Editing a minibinder against Arabidopsis mitochondrial acyl carrier protein 1

The target is mitochondrial acyl carrier protein 1 from Arabidopsis thaliana.

Target sequence: SSHDDHLSREAVVDRVLDVVKSFPKVDPSKVTPEVHFQNDLGLDSLDTVEIVMAIEEEFKLEIPDKEADKIDSCSLAIEYVYNHPMSS

Starting binder: MSRRELREMRRRYLREIYERGREVFTDEELDAILDRLDEMEEEEAIREMERILRRRGLLEGVPEEEVYLQSRNTVRLLKGYRKERRAAQ

This is the structural model for those sequences.
């Protein structure tokens, strides 16, 4: 129905950026939709696993380990979430 | 508790487990654990990690409803640590 709560790409972007900005080590001014976690934000593998965990919690998703391993940037996180909408 | 507060609490538990685990296990012991877990199905590996963590007191203070999630994420973190170490060699 029209009441399907299909998330717009813009809403997914905003929420992913908010999750990433919430990390204490992250400089929020450097967070863009294209930012790379390790290359641009100086994060390590521990930080990236924590970010993926936070994204799963934010969107109520269970990301398979194979796909989670690939998510090293905001753009890839946004892509994954947008293509796997919340069931709520 | 707000969603943000819950997320922060879960991160604190996970970081404590990880940092304490790095103190009580050598890199060689961690590799041996992960080699064994790699031969298991994902759910079995998570339950085995839970047993390992409990044996060393690393889940002390973690609410029971959080134990499975924390064990799963510990496996992910330790695999990431192994990958990072091997890439640095």
């Amino acid at each position: 129905s029209s009441h399907d709560d299909h998330l717009s790409r813009e809403a997914v972007v905003d929420r992913v950026l908010d999750v990433v900005k919430s990390f204490p080590k992250v400089d929020p001014s450097k967070v863009t939709p294209e930012v790379h976690f390790q290359n641009d934000l100086g994060l390590d593998s521990l930080d990236t696993v924590e970010i993926v965990m936070a994204i799963e919690e934010e969107f109520k998703l269970e990301i398979p380990d194979k796909e989670a391993d690939k998510i090293d940037s905001c753009s890839l996180a946004i892509e994954y979430v947008y293509n796997h909408p919340m069931s709520s | 508790m707000s969603r943000r507060e819950l997320r922060e609490m879960r991160r604190r538990y996970l970081r404590e487990i990880y940092e304490r685990g790095r103190e009580v296990f050598t890199d060689e012991e961690l590799d041996a654990i992960l080699d064994r877990l790699d031969e298991m199905e994902e759910e079995e590996a998570i339950r085995e990690m839970e047993r390992i963590l409990r044996r060393r007191g690393l889940l002390e203070g973690v609410p029971e409803e959080e134990v499975y999630l924390q064990s799963r994420n510990t496996v992910r973190l330790l695999k990431g640590y192994r990958k990072e170490r091997r890439a640095a060699q």

None of these binders was made or assayed; all structures and binding effects are predictions.

Q: Is R11L/R76F a help, a hindrance, or neither? Binder R11 rests against target F23 and M53, while R76 forms salt bridges with target E56 and D65 and a hydrogen bond to the I63 backbone.

A: A slight hindrance, as predicted, so the starting binder remains the parent sequence. In a shifted pose, L11 touches target E50 and M53, and F76 meets T48, V49 and D69. The new packing may not quite repay the lost polar contacts.

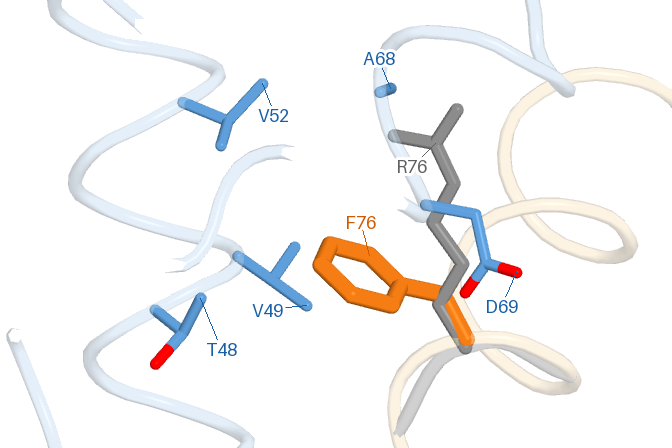
R76F near target T48, V49 and D69, with the old binder laid onto the new pose, the old side chain gray, the new one orange and target residues blue. Dashes in these pictures mark polar contacts in a single prediction; a bond that most other predictions lack is treated as absent in the text.

Q: What would you expect from N73F/R76T/L77I? Besides R76, this replaces N73, which touches target M53, and L77, which lies against target L46 and V49.

A: Expect weaker binding, likely. The mutant has no reliable predicted pose, so contacts cannot explain the loss.

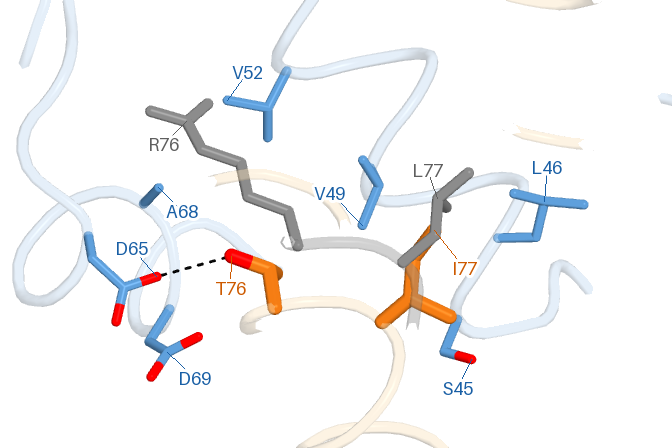
R76T/L77I with target L46, V49, V52 and D65.

Q: Is the effect of R15M/R76M on affinity positive, negative, or null? Binder R15 pairs with target D47 and E50, and R76 with E56 and D65.

A: About null in the prediction, and the parent sequence stays. M15 touches target L46, and M76 lies against V49, V52, D65 and A68. Nonpolar packing may roughly offset the missing salt bridges.

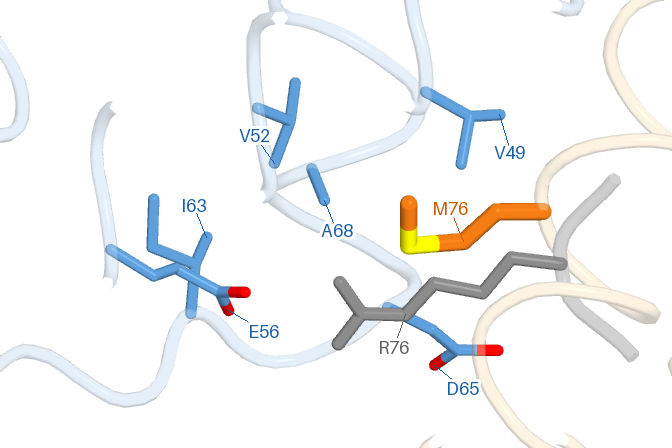
R76M with target V49, V52, D65 and A68.

Q: What is your verdict on A45K/Y68R? Neither original residue keeps steady contact with the target.

A: A predicted help, and this mutant becomes the parent sequence. R68 forms a salt bridge with target E62, and K45 grazes D65. Added positive charge probably suits this acidic stretch, though neither edit is tried alone.

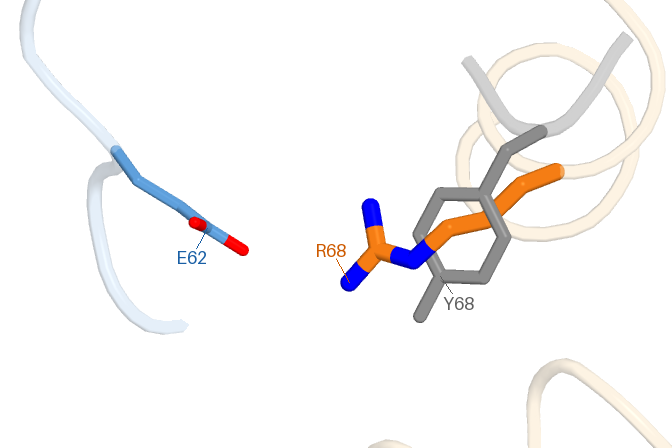
Y68R with target E62.

Q: What would you expect from R15M/R76M on this new parent sequence? Here R15 touches target L46 and pairs with E50, while R76 contacts target V49, E56, I63 and D65.

A: Expect weaker binding, likely. M15 still touches target L46, but M76 reaches only V49 and V52, perhaps too little to replace the salt bridges. Edits that are neutral in one background can be costly in another.

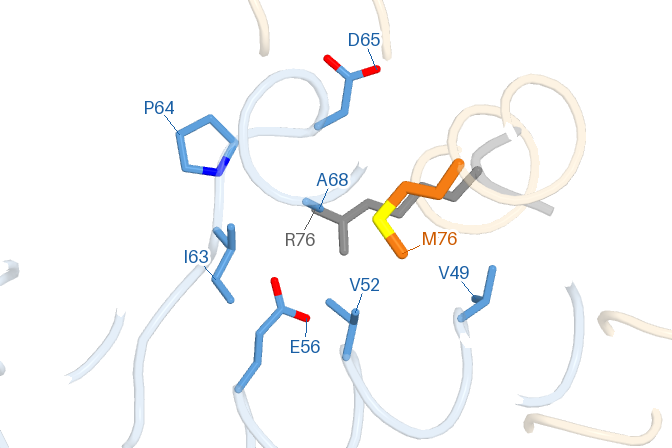
R76M with target V49, V52, E56 and D65.

Q: Is the effect of R10F/L77T/Y81S positive, negative, or null? Binder R10 touches target M53 and pairs with E57, L77 covers target S45, L46 and V49, and Y81 brushes S45.

A: Negative, as computed. F10 and S81 make no lasting contact, and T77 keeps only target L46. Losing both a salt bridge and hydrophobic coverage is a plausible cause.

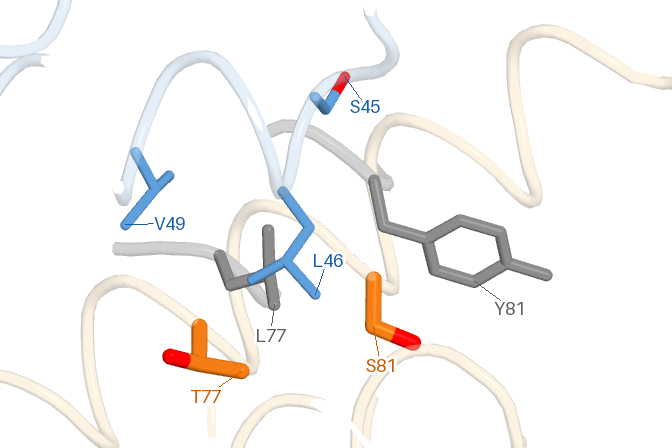
L77T/Y81S with target S45, L46 and V49.

Q: Would you call M9R/V24R a help, a hindrance, or neither? Both positions lie in the binder's first helix, without steady target contact.

A: A predicted hindrance. Neither arginine engages the target, and the pose shifts. The contacts give no clear cause, but extra positive charge alone seems insufficient.

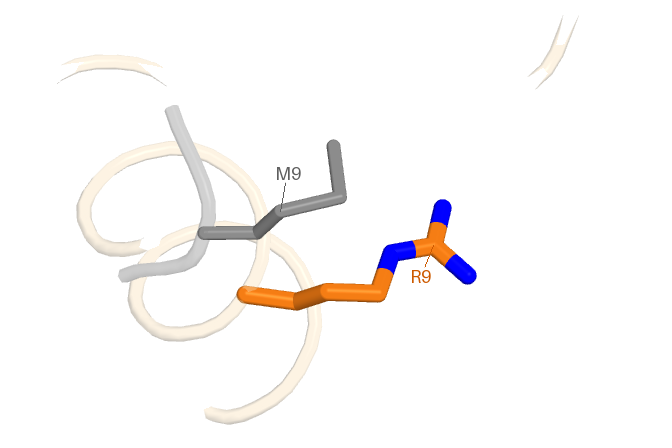
M9R, with no target residue near enough to draw.

Q: What would you expect from R15T/N73I/E84H? Binder R15 contacts target L46 and E50, N73 touches V49, and E84 hydrogen-bonds to target Q38 and the S45 backbone.

A: Expect roughly unchanged binding, so the parent sequence stays. T15 loses contact, I73 rests on target M53, and H84 has a backbone hydrogen bond with S45. Gains and losses may cancel.

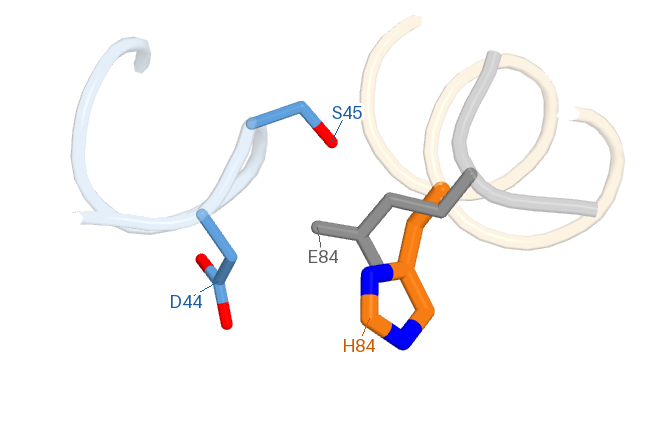
E84H with target D44 and S45, the old binder laid onto the new pose.

Q: Is the effect of R15M/R76W positive, negative, or null? Binder R15 still pairs with target E50, and R76, in the fourth helix, with E56 and D65.

A: Strongly positive in the prediction, and this becomes the parent sequence. M15 touches target L46, and W76 spreads over V49, V52, D65 and A68. R15M/R76M on the same background differs only at position 76, so tryptophan accounts for the gap between the two mutants. Its broad ring probably covers this partly nonpolar patch more fully than methionine does.

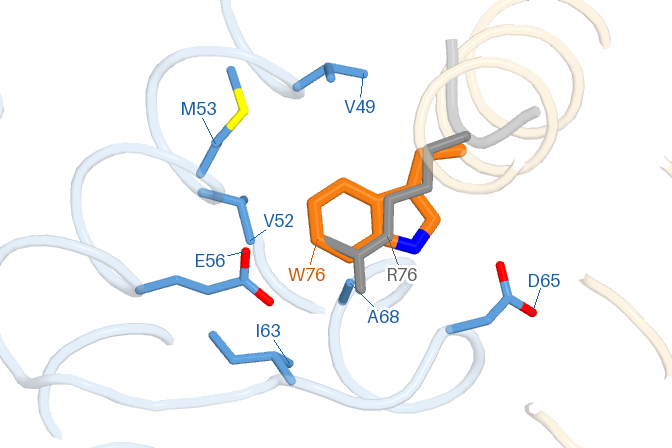
R76W with target V49, V52, D65 and A68.

Q: What is your verdict on R7K/W76Y/E84Y? Binder R7 pairs with target E57, W76 covers the patch around V49 and V52, and E84 hydrogen-bonds to target Q38 and S45.

A: A large predicted hindrance. No dependable pose emerges. Losing tryptophan may matter, but the three edits cannot be separated.

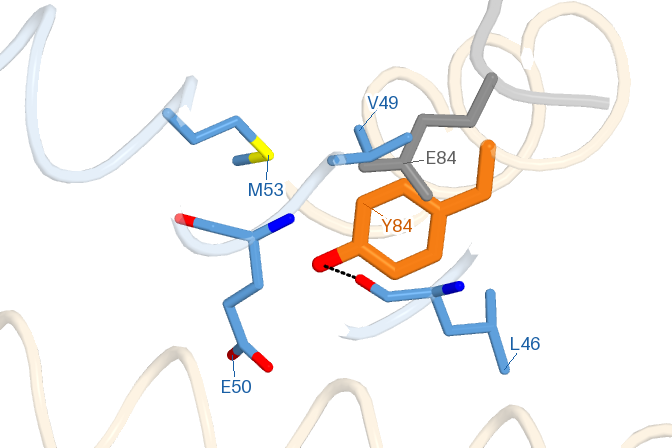
E84Y with target L46, V49, E50 and M53, the old binder laid onto the new pose.

Q: What would you expect from M15Y/V75N/W76L? Binder M15 touches target L46, V75 grazes D65, and W76 spans V49, V52, D65 and A68.

A: Expect much weaker binding. Y15 keeps target L46 and N75 hydrogen-bonds to D65, but L76 retains only D65 and A68. The smaller side chain leaves V49 and V52, which probably contributes, although the other edits may share the blame.

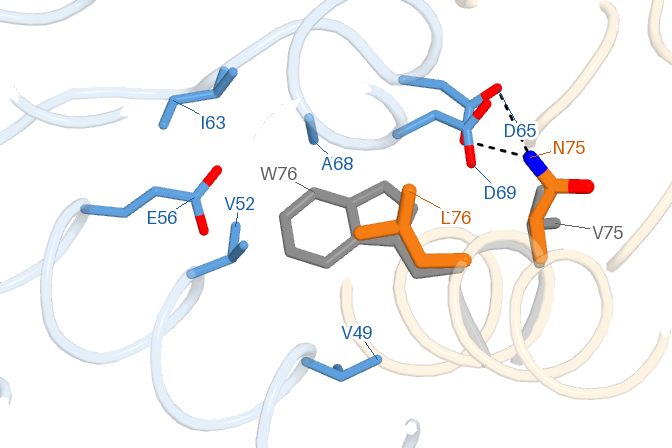
V75N/W76L with target V49, V52, D65 and A68.

Q: Is the effect of D38E/N73R/G80A positive, negative, or null? Binder D38 has no steady target partner, N73 touches target V49, and G80 just reaches S45.

A: Positive, as modelled, and this becomes the parent sequence. R73 lies against target M53 and pairs with E56 and E57, A80 settles on S45 and L46, and E38 makes no lasting contact. Arginine's long stem and charged tip seem suited to a methionine beside acidic residues, while alanine adds packing and may steady the helix. Their separate shares are unknown.

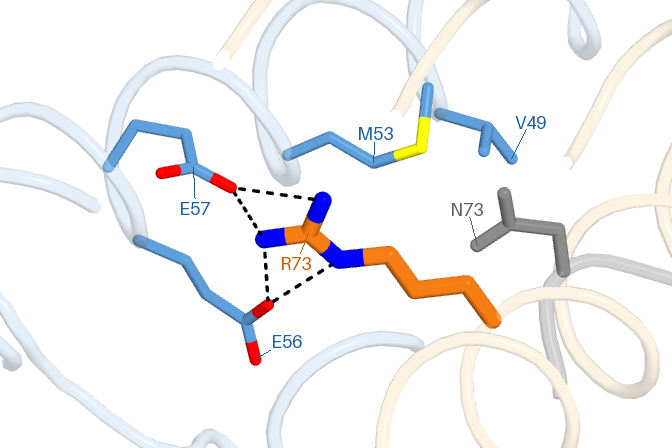
N73R with target V49, M53, E56 and E57.

Q: Is Y18G/A80V a help, a hindrance, or neither? Binder Y18 only brushes target L46, and A80 sits against S45 and L46.

A: A hindrance, by prediction. G18 loses contact, and V80 touches target S45 and V49 but leaves L46. Glycine may loosen the first helix, or valine may be too bulky for this spot.

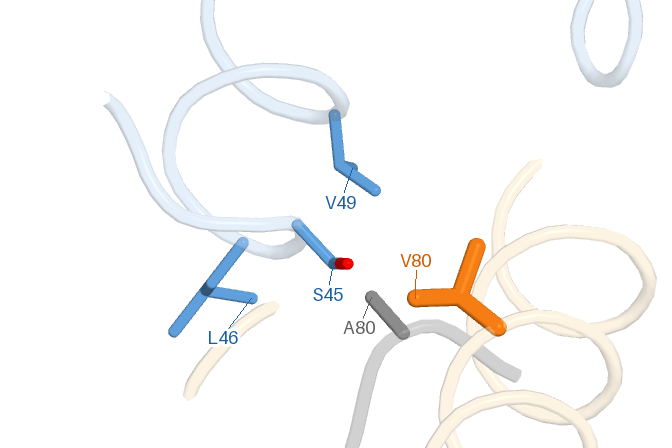
A80V with target S45, L46 and V49.

Q: What would you expect from K45A/W76R? Binder K45 now pairs with target D65, and W76 touches V49, V52, M53, E56, I63, D65 and A68.

A: Expect roughly unchanged binding, and the parent sequence stays. A45 loses contact, while R76 regains salt bridges with target E56 and D65 and the hydrogen bond to the I63 backbone. In this background, those polar contacts apparently make up for what is removed.

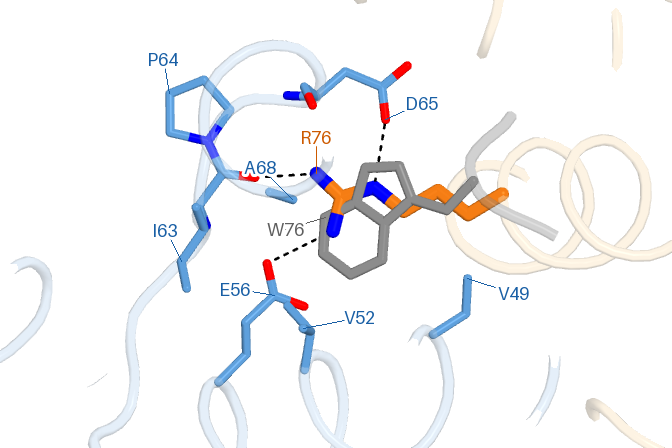
W76R with target V49, E56, I63 and D65.

The best design carries R15M/D38E/A45K/Y68R/N73R/R76W/G80A. It is predicted to be far better than the start, and its interface is modelled with confidence.

Final binder: MSRRELREMRRRYLMEIYERGREVFTDEELDAILDRLEEMEEEEKIREMERILRRRGLLEGVPEEEVRLQSRRTVWLLKAYRKERRAAQ

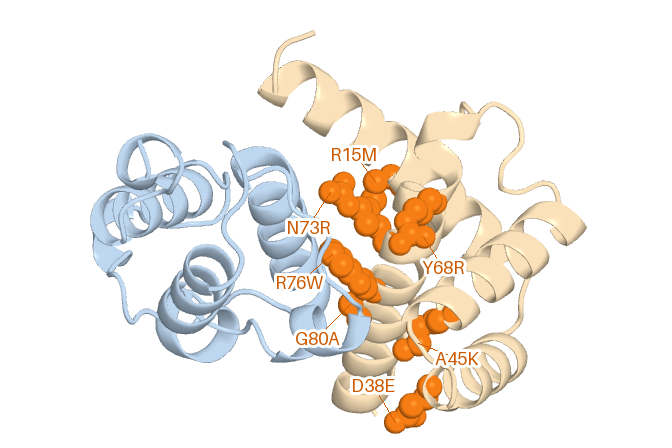
The final complex, with the target pale blue, the binder pale orange and side chains that differ from the start as orange spheres.

The predictions favor a binder whose fourth helix covers the target's nonpolar L46, V49, V52 and M53. That means tryptophan at binder position 76, with arginine a comparable option in the K45A mutant of the best design. Leucine at 77 and a small alanine at 80 also appear favored, though that evidence comes from combined edits.

Around this core, they favor positive side chains within reach of acidic partners: binder R10 at target E57, R11 at E50, K45 at D65, R68 at E62, R72 at E56, R73 at E56 and E57, and K79 at D65 and D69. They disfavor arginines added away from the interface at 9 and 24, and mutants carrying leucine, tyrosine or threonine at 76, isoleucine or threonine at 77, or glycine at 18 together with valine at 80.